Editing a nanobody against a ribonuclease P protein

The target is the protein component of ribonuclease P from an unclassified Verrucomicrobiota bacterium: MIGDPGAVESRGSAARPDIGLPRARRLTRTSGFQEAYGQGRKFVGRYMVLFLRNGPDAALRLGVVTSRKVGGAVARNRARRRIREVFRHARPDLTGAEDVVLVARAARREPSLDELRADFLALADRAGLRSATP

The starting binder is a nanobody: QVQLVESGGGLVQPRGSLRLSCAASGFTFSDYVMSWYRQAPGKEREMVSTILFDGSIINYSDSVKGRFTISRDNAKNTVYLHMNSLKPEDTAVYYCNAEYGGDNPWGQGTQVTVSS

Predicted structure:
């Protein structure tokens, strides 16, 4: 049996949240980004901009784009990885099937993961991606 | 006081050109995502174009792609919409919009009329 180094799921009455971001959960085609931008459903945060993409193939996928002002290739790759980390941990609690494009903003200092998470969750609430819990 | 003031609207013949301007004051313009929207009589307001703070991402609705160009001049706190090859269906009130965080001010609009 070849699998993750973690233990095999063996018991418990509830499944663990699936926080994976495999290729099927990624929006990678240029046309998908252009559709998100063109549909005009944007939400502007402190550290990122969130665009929603609706379509028959939408599957709550993530596309990540960086502003050119973020820096060179190393800085941009780090910004993408940190945003992906925030999204994949939040994804099990998101609702609906619309795809999400997140555009990372340049900042004077690098925000913490907690700051990025708070920013994303506020955007997700404004976008209707999270159910209110009374 | 936060303000967005559109100008440059007017009456133009089909296939003509027009440039809209939106002058912004009362906020740090370079932090805001800027958009143009339009609303024709009896229709809902629709996005025309959006330009992000550094100008690196620009988007257009399908109905205006190839004909309209959005730009911004952060030194002048101004966003522009250059409209070419105008059609009667472009007739609408055009609104400037800015967004940063939860802040989402709108201008009062400028009328564009494309005569037949």
């Amino acid at each position: 049996m070849i699998g993750d180094p973690g233990a095999v799921e063996s018991r418990g009455s509830a499944a663990r949240p699936d926080i994976g971001l495999p290729r099927a959960r990624r929006l990678t085609r240029t046309s998908g980004f252009q559709e998100a931008y063109g549909q005009g459903r944007k939400f502007v945060g402190r550290y990122m901009v969130l665009f929603l993409r609706n379509g028959p193939d939408a599957a709550l996928r993530l596309g990540v784009v960086t502003s050119r002002k973020v820096g060179g290739a190393v800085a941009r790759n780090r910004a993408r990885r940190r945003i992906r980390e925030v999204f994949r941990h939040a994804r099990p609690d998101l609702t609906g099937a619309e795809d999400v494009v997140l555009v990372a903003r340049a900042a004077r200092r690098e925000p913490s993961l907690d700051e990025l998470r708070a920013d994303f969750l506020a955007l997700a609430d404004r976008a209707g991606l999270r159910s209110a819990t009374p | 006081q936060v303000q967005l003031v559109e100008s440059g609207g007017g009456l133009v013949q089909p296939r003509g050109s027009l440039r809209l301007s939106c002058a912004a004051s009362g906020f740090t313009f370079s932090d805001y995502v800027m958009s143009w929207y339009r609303q024709a009589p009896g229709k809902e307001r629709e996005m025309v174009s959006t330009i992000l703070f550094d100008g690196s991402i620009i988007n257009y609705s399908d109905s205006v792609k190839g004909r309209f160009t959005i730009s911004r001049d952060n030194a002048k706190n101004t966003v522009y919409l250059h409209m070419n090859s105008l059609k009667p269906e472009d007739t609408a009130v055009y609104y400037c919009n800015a967004e940063y965080g939860g802040d989402n001010p709108w201008g009062q609009g400028t009328q564009v009329t494309v005569s037949s």

Positions are counted sequentially along each chain, without antibody numbering. The site combines hydrophobic strand residues of the target (V44, V49, F51, V103), a helix carrying Q34, Y37 and G38, and positive side chains (K42, K69, R105, R126). At the start, the binder's CDR2 loop lies across target Y37, V49 and V103, while its CDR3 residue E99 forms salt bridges with target K42 and R126. Every structure here is modeled, and every verdict on binding is a prediction drawn from those models, with nothing measured. Each candidate is compared with the incumbent, the best design so far.

1. With I to V at position 57 and N to Y at position 59, does the binder become less sticky? No, it is predicted to be stickier, and this candidate becomes the incumbent. Binder N59 touches only target Y37, with a hydrogen bond to its backbone, whereas the tyrosine spreads across Q34, Y37 and G38. The shorter V57 gives up contact with target Y37 and V103, and elsewhere binder N97 gains a hydrogen bond to target K42. A broad ring plausibly suits this helix, where glycine leaves room, though the two edits share the result.

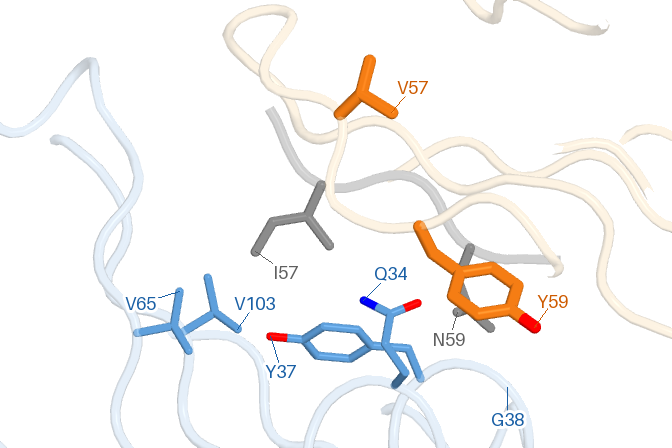
N to Y at 59 and I to V at 57 near target Q34, Y37, G38 and V103, with old side chains gray, new ones orange and target residues blue. The close-ups each come from a single predicted structure, whose polar contacts are dashed; only those that persist from model to model count as bonds in the text.

2. Suppose we introduce F to M at position 53 and N to W at position 97: what happens to binding? Predicted binding falls sharply, and no reliable complex emerges. In the incumbent, binder F53 rests against target V44, V49 and R105, and N97 hydrogen-bonds to K42. Losing the flat ring or crowding the lysine could each be responsible.

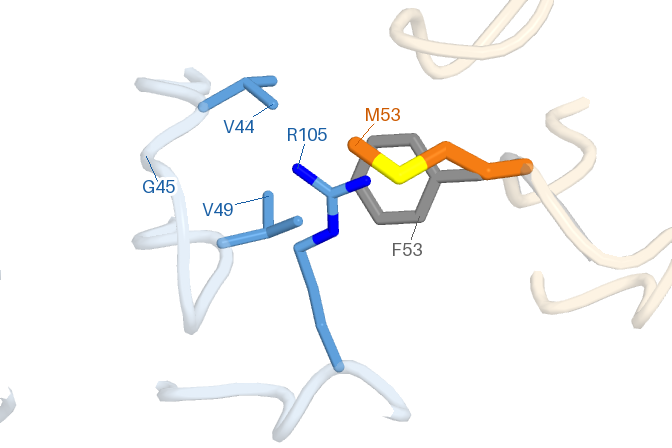
F to M at 53, overlaid on the incumbent's pose, with target V44, V49 and R105.

3. True or false: T to L at position 50 boosts affinity. True, predicted affinity goes up, and the leucine is carried forward. Binder T50 has no lasting contact in the incumbent, while L50 reaches target K42 and F51. This lone edit earns the credit, probably because a longer nonpolar side chain fills the space beside the phenylalanine ring and the lysine's hydrocarbon stem.

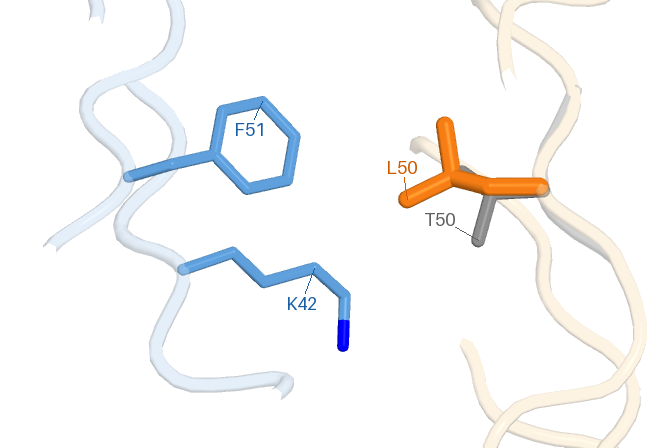
T to L at 50, with target K42 and F51.

4. Do F to L at position 53 and Y to W at position 100 leave binding better or worse? Far worse, by prediction, with the binder's placement uncertain. The edits replace the ring lying against target V44, V49 and R105 and enlarge the one beside V44, G45 and R46. Leucine is hydrophobic but may lack the breadth of phenylalanine, although we cannot separate its effect from the tryptophan's.

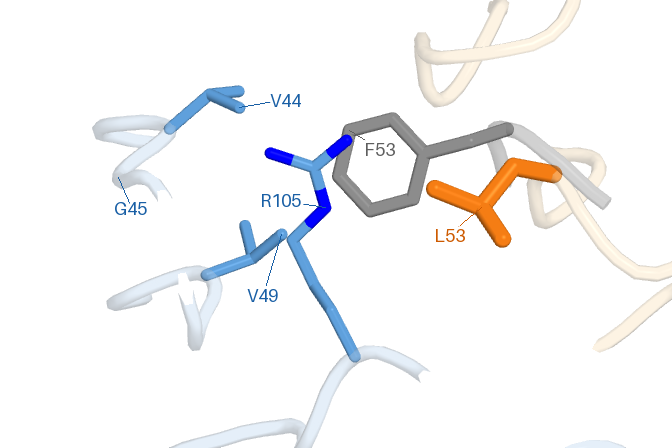
F to L at 53, with target V44, G45, V49 and R105.

5. Would swapping the incumbent for a candidate with F to L at position 53 and N to R at position 97 improve our hit? No, it is a large predicted setback, again without a dependable docking. Arginine puts a positive charge where binder N97 hydrogen-bonds to the positive target K42. The recurring loss of binder F53 is also suspect, but it has not been tested alone.

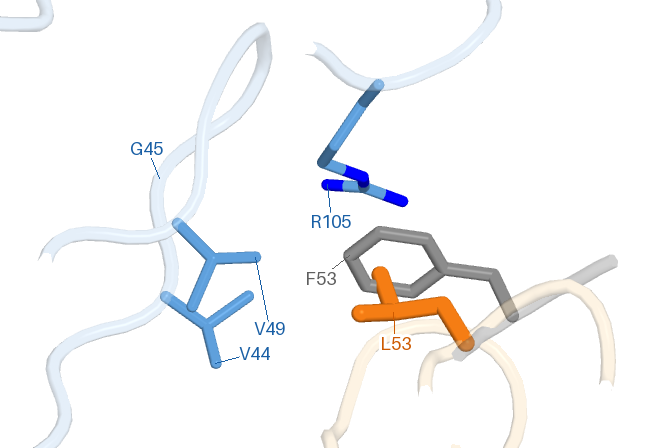
F to L at 53, beside target V44, V49 and R105.

6. Do L to I at position 50 and G to A at position 102 reduce how well the binder holds on? Yes, the modeled hold is reduced. Binder I50 meets target Y37 in place of K42 and F51, and the binder's own Y37 loses a hydrogen bond to target K42. Position 102 only grazes target R126 either way. Branching close to the backbone may fit position 50 less well, though the alanine could also contribute.

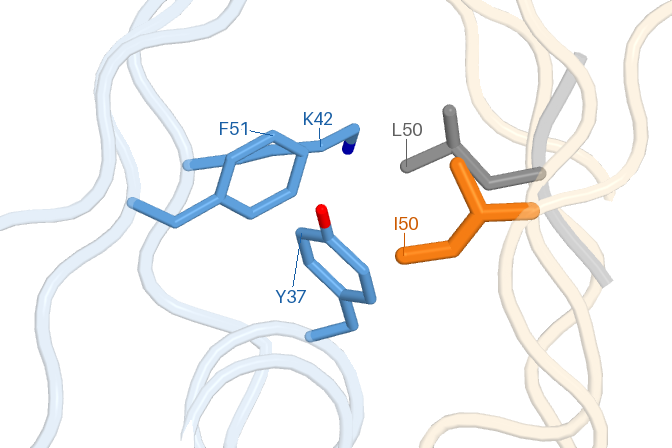
L to I at 50, with target Y37, K42 and F51.

7. With F to V at position 53 and E to R at position 99, does the binder become less sticky? Yes, it is expected to be much less sticky, and the model cannot place it with confidence. Binder E99 pairs with target K42 and R126, so arginine would presumably turn attraction into repulsion. Valine also removes the ring from target V44, V49 and R105, leaving two plausible causes.

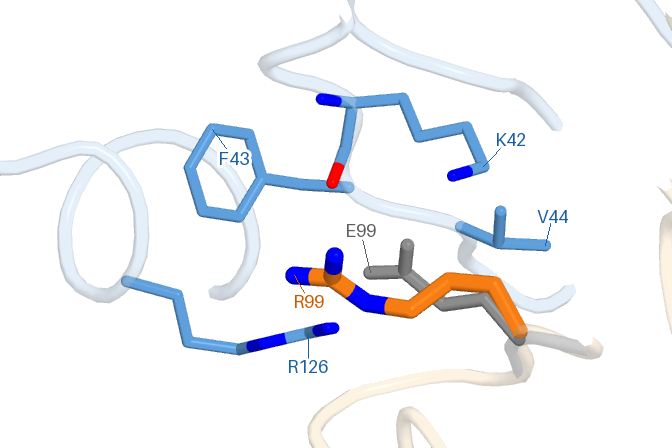
E to R at 99, overlaid on the incumbent's pose, with target K42, V44 and R126.

8. What happens to binding if we introduce N to S at position 97 and G to N at position 101? Predicted binding stays about level, so the incumbent remains. Binder S97 drops the hydrogen bond to target K42. Binder N101 keeps the backbone-to-backbone bond with target V44 but loses the backbone bond to R126. Neither lost bond appears essential.

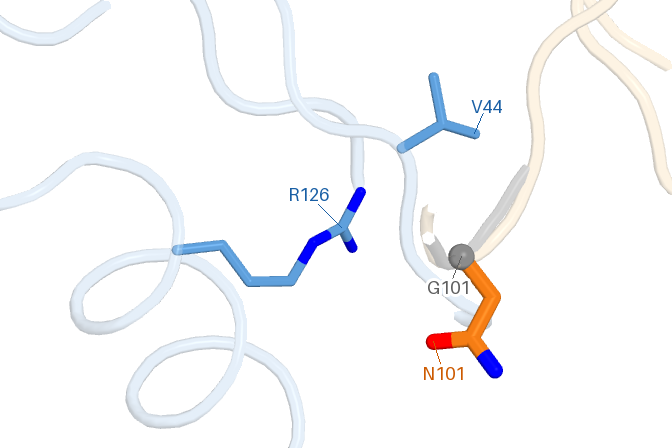
G to N at 101, with target V44 and R126.

9. True or false: Y to G at position 100 and G to K at position 101 boost affinity. True, computed affinity rises, and both edits stay. Binder Y100's contacts with target V44, G45 and R46 go, as do position 101's backbone bonds to V44 and R126. The new residues merely brush V44 and R126, while binder M47 gains contact with target Y37. These contacts do not readily explain the improvement.

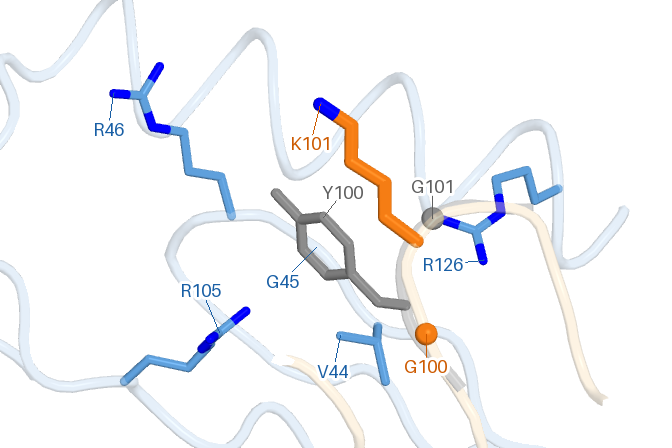
Y to G at 100 and G to K at 101, with target V44, G45, R46 and R126.

10. Is binding better or worse with V to I at position 33 and Y to D at position 59? Much worse in the prediction, which finds no trustworthy arrangement. Binder V33 sits against target K42 and V44, where extra bulk may not fit. Aspartate, meanwhile, offers a small charged group where tyrosine covers target Q34, Y37 and G38. Either could do the damage.

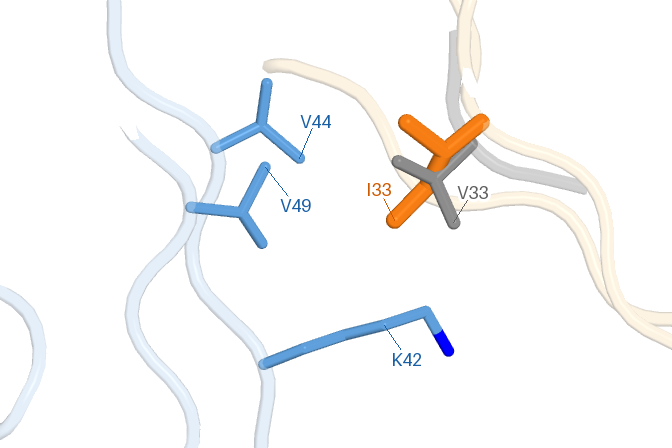
V to I at 33, with target K42, V44 and V49.

11. Would D to Q at position 54 and Y to T at position 59 improve on the incumbent? No, the model predicts a large setback. Binder Q54 still touches target K69 but lacks aspartate's negative charge and its hydrogen bond to S67. Binder T59 hydrogen-bonds to target Q34 and touches Y37, yet leaves G38 uncovered, and binder L50 loses target K42. The new polar bond seems poor compensation.

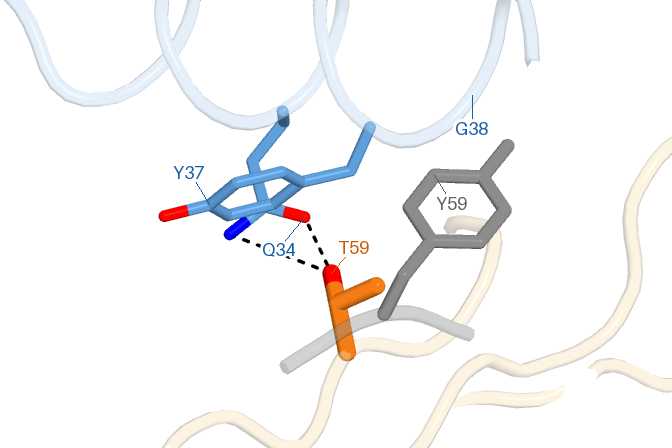
Y to T at 59, with target Q34, Y37 and G38.

12. Do L to Y at position 50 and G to L at position 100 loosen the binder's hold? Yes, the predicted hold is far weaker, with no convincing bound structure. Tyrosine may be too large for the space binder L50 fills between target K42 and F51. Leucine at 100 adds a side chain near target V44 and R126, with an effect we cannot isolate.

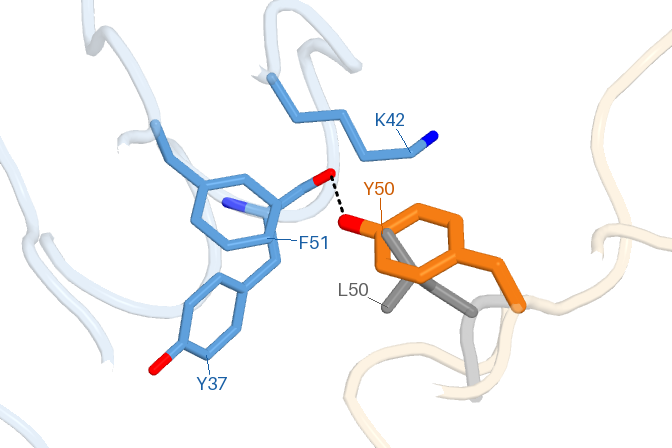
L to Y at 50, with target Y37, K42 and F51.

13. Take L to V at position 52, F to Y at position 53, S to V at position 56 and G to D at position 102: is the binder less sticky? No, it is modeled as stickier, and all four edits pass to the new incumbent. Binder V52 settles against target F51, where leucine only skimmed V103. Binder Y53 keeps target V49 and R105 and exchanges V44 for V103. Binder V56 trades serine's hydrogen bond to target R68 for contact with S67, and D102 makes no persistent contact. With binder V33 also reaching target V49, and V57 reaching Y37 and V103, the hydrophobic strands seem better covered, though no single edit can claim the gain.

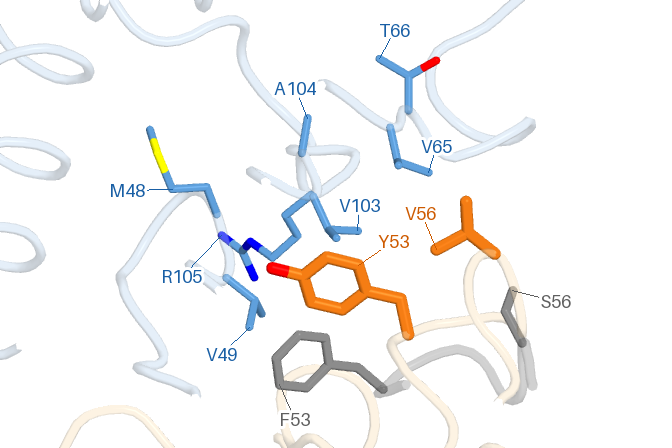
F to Y at 53 and S to V at 56, with target V49, V65, T66, V103 and R105.

14. Suppose we introduce V to W at position 52, Y to A at position 53, V to L at position 56 and G to M at position 100: what happens? Predicted binding drops steeply, and the binder finds no secure position. Tryptophan may overfill the spot beside target F51, while alanine strips the ring from V49, V103 and R105. Larger side chains near target S67 and V44 further blur the cause.

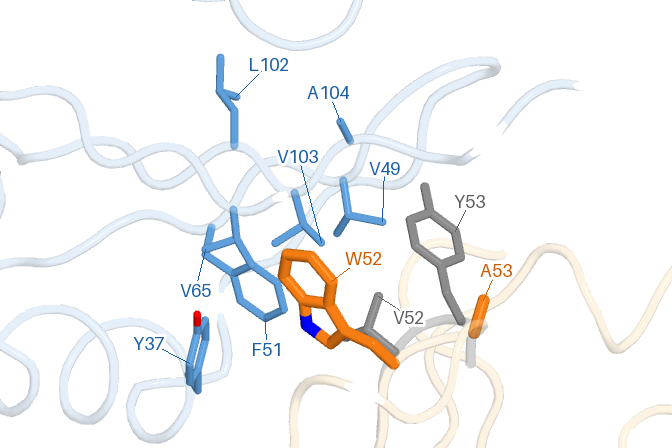
V to W at 52 and Y to A at 53, overlaid on the incumbent's pose, with target V49, F51 and V103.

15. True or false: L to E at position 50, V to M at position 52, Y to T at position 59 and K to I at position 101 boost affinity. False; predicted affinity plunges, and the complex is left unresolved. Glutamate might pair with target K42, but it also brings charge against the nonpolar F51, which binder V52 touches too. Threonine again shrinks the side chain facing the target helix. Binder K101 has little contact to lose, but blame cannot be apportioned.

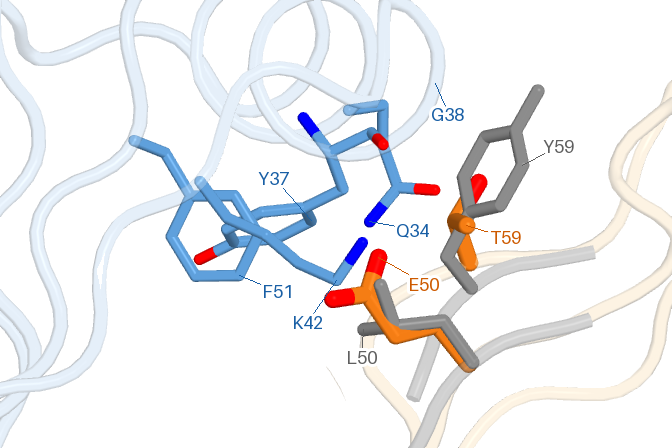
L to E at 50 and Y to T at 59, overlaid on the incumbent's pose, with target Q34, Y37, G38, K42 and F51.

16. Do L to I at position 50, V to I at position 57, Y to N at position 59 and G to W at position 100 leave binding better or worse? Far worse, as computed. Both isoleucines keep their predecessors' target partners, but binder N59 retains only target Y37, and V33 loses target V49. Binder W100 lies against target R46 and hydrogen-bonds to its backbone, and E99 regains a salt bridge to target R126. Those gains apparently cannot offset the rest, with reduced helix coverage a likely cost.

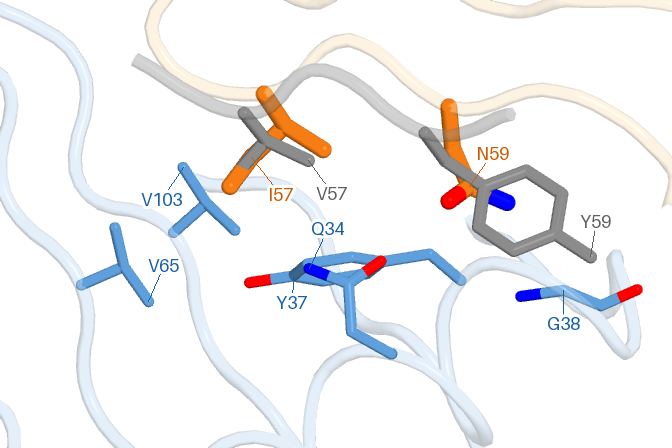
V to I at 57 and Y to N at 59, with target Q34, Y37, G38 and V103.

17. Would Y to D at position 53 and V to F at position 56 improve our hit? No, it is a predicted setback. Binder D53 forms a salt bridge with target R105 but abandons V49 and V103, while F56 extends from target S67 to V65 and T66. The binder still docks without a ring at 53, but the charge pair seems not to replace its hydrophobic contact, unless F56 is the liability.

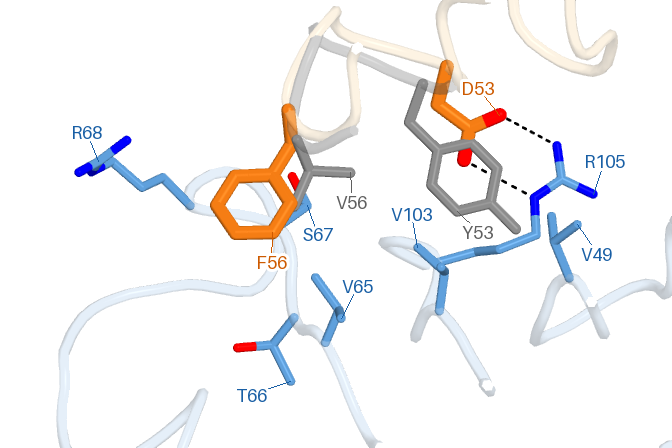
Y to D at 53 and V to F at 56, with target V49, V65, T66, S67, V103 and R105.

18. Does Y to L at position 59 reduce the binder's hold? Yes, the predicted hold is reduced. Binder L59 keeps target Y37 and G38 but misses Q34, and binder L50 and V52 both lose target F51. This single edit shows that the model prefers tyrosine here, perhaps because its ring both spans the helix and keeps neighboring binder residues seated.

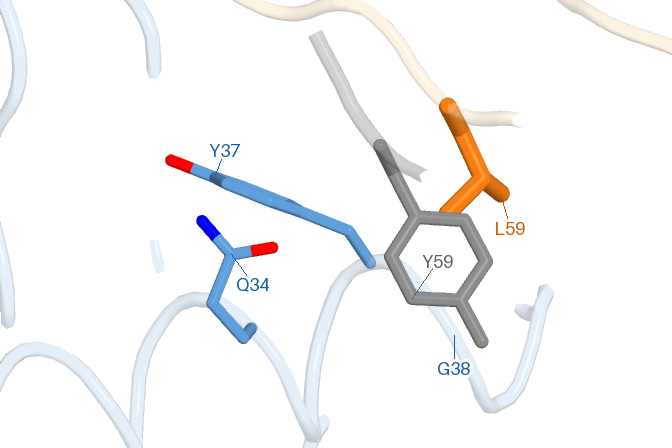
Y to L at 59, with target Q34, Y37 and G38.

The best design overall is candidate 13, which has a confidently modeled interface and is predicted to bind far better than the start: QVQLVESGGGLVQPRGSLRLSCAASGFTFSDYVMSWYRQAPGKEREMVSLIVYDGVVIYYSDSVKGRFTISRDNAKNTVYLHMNSLKPEDTAVYYCNAEGKDDNPWGQGTQVTVSS

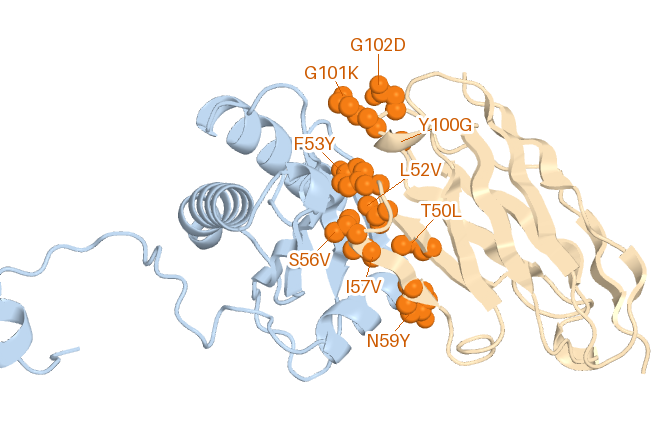
The whole final complex, with the target pale blue, the binder pale orange and side chains that differ from the start as orange spheres.

So what does this target want? The predictions favor a largely hydrophobic CDR2 face with negative charges nearby. The firmest evidence, from single edits, supports binder L50 against target K42 and F51, and binder Y59 across target Q34, Y37 and G38. Grouped edits suggest an aromatic at binder position 53, over target V49, V103 and R105, with compact valines at 33, 52, 56 and 57. The favored design also keeps binder E99 and D31 in salt bridges with target K42 and R105 respectively, and D54 beside target K69. Its G100, K101 and D102 contribute little direct contact.

The predictions disfavor candidates that remove the ring at binder position 53 or 59, put a large aromatic or a charge at 50, overfill 52, or place arginine at 97 or 99 opposite target K42. Most of these warnings come from combined edits and remain inferences. Added hydrogen bonds and salt bridges do not rescue the candidates that give up close nonpolar fit.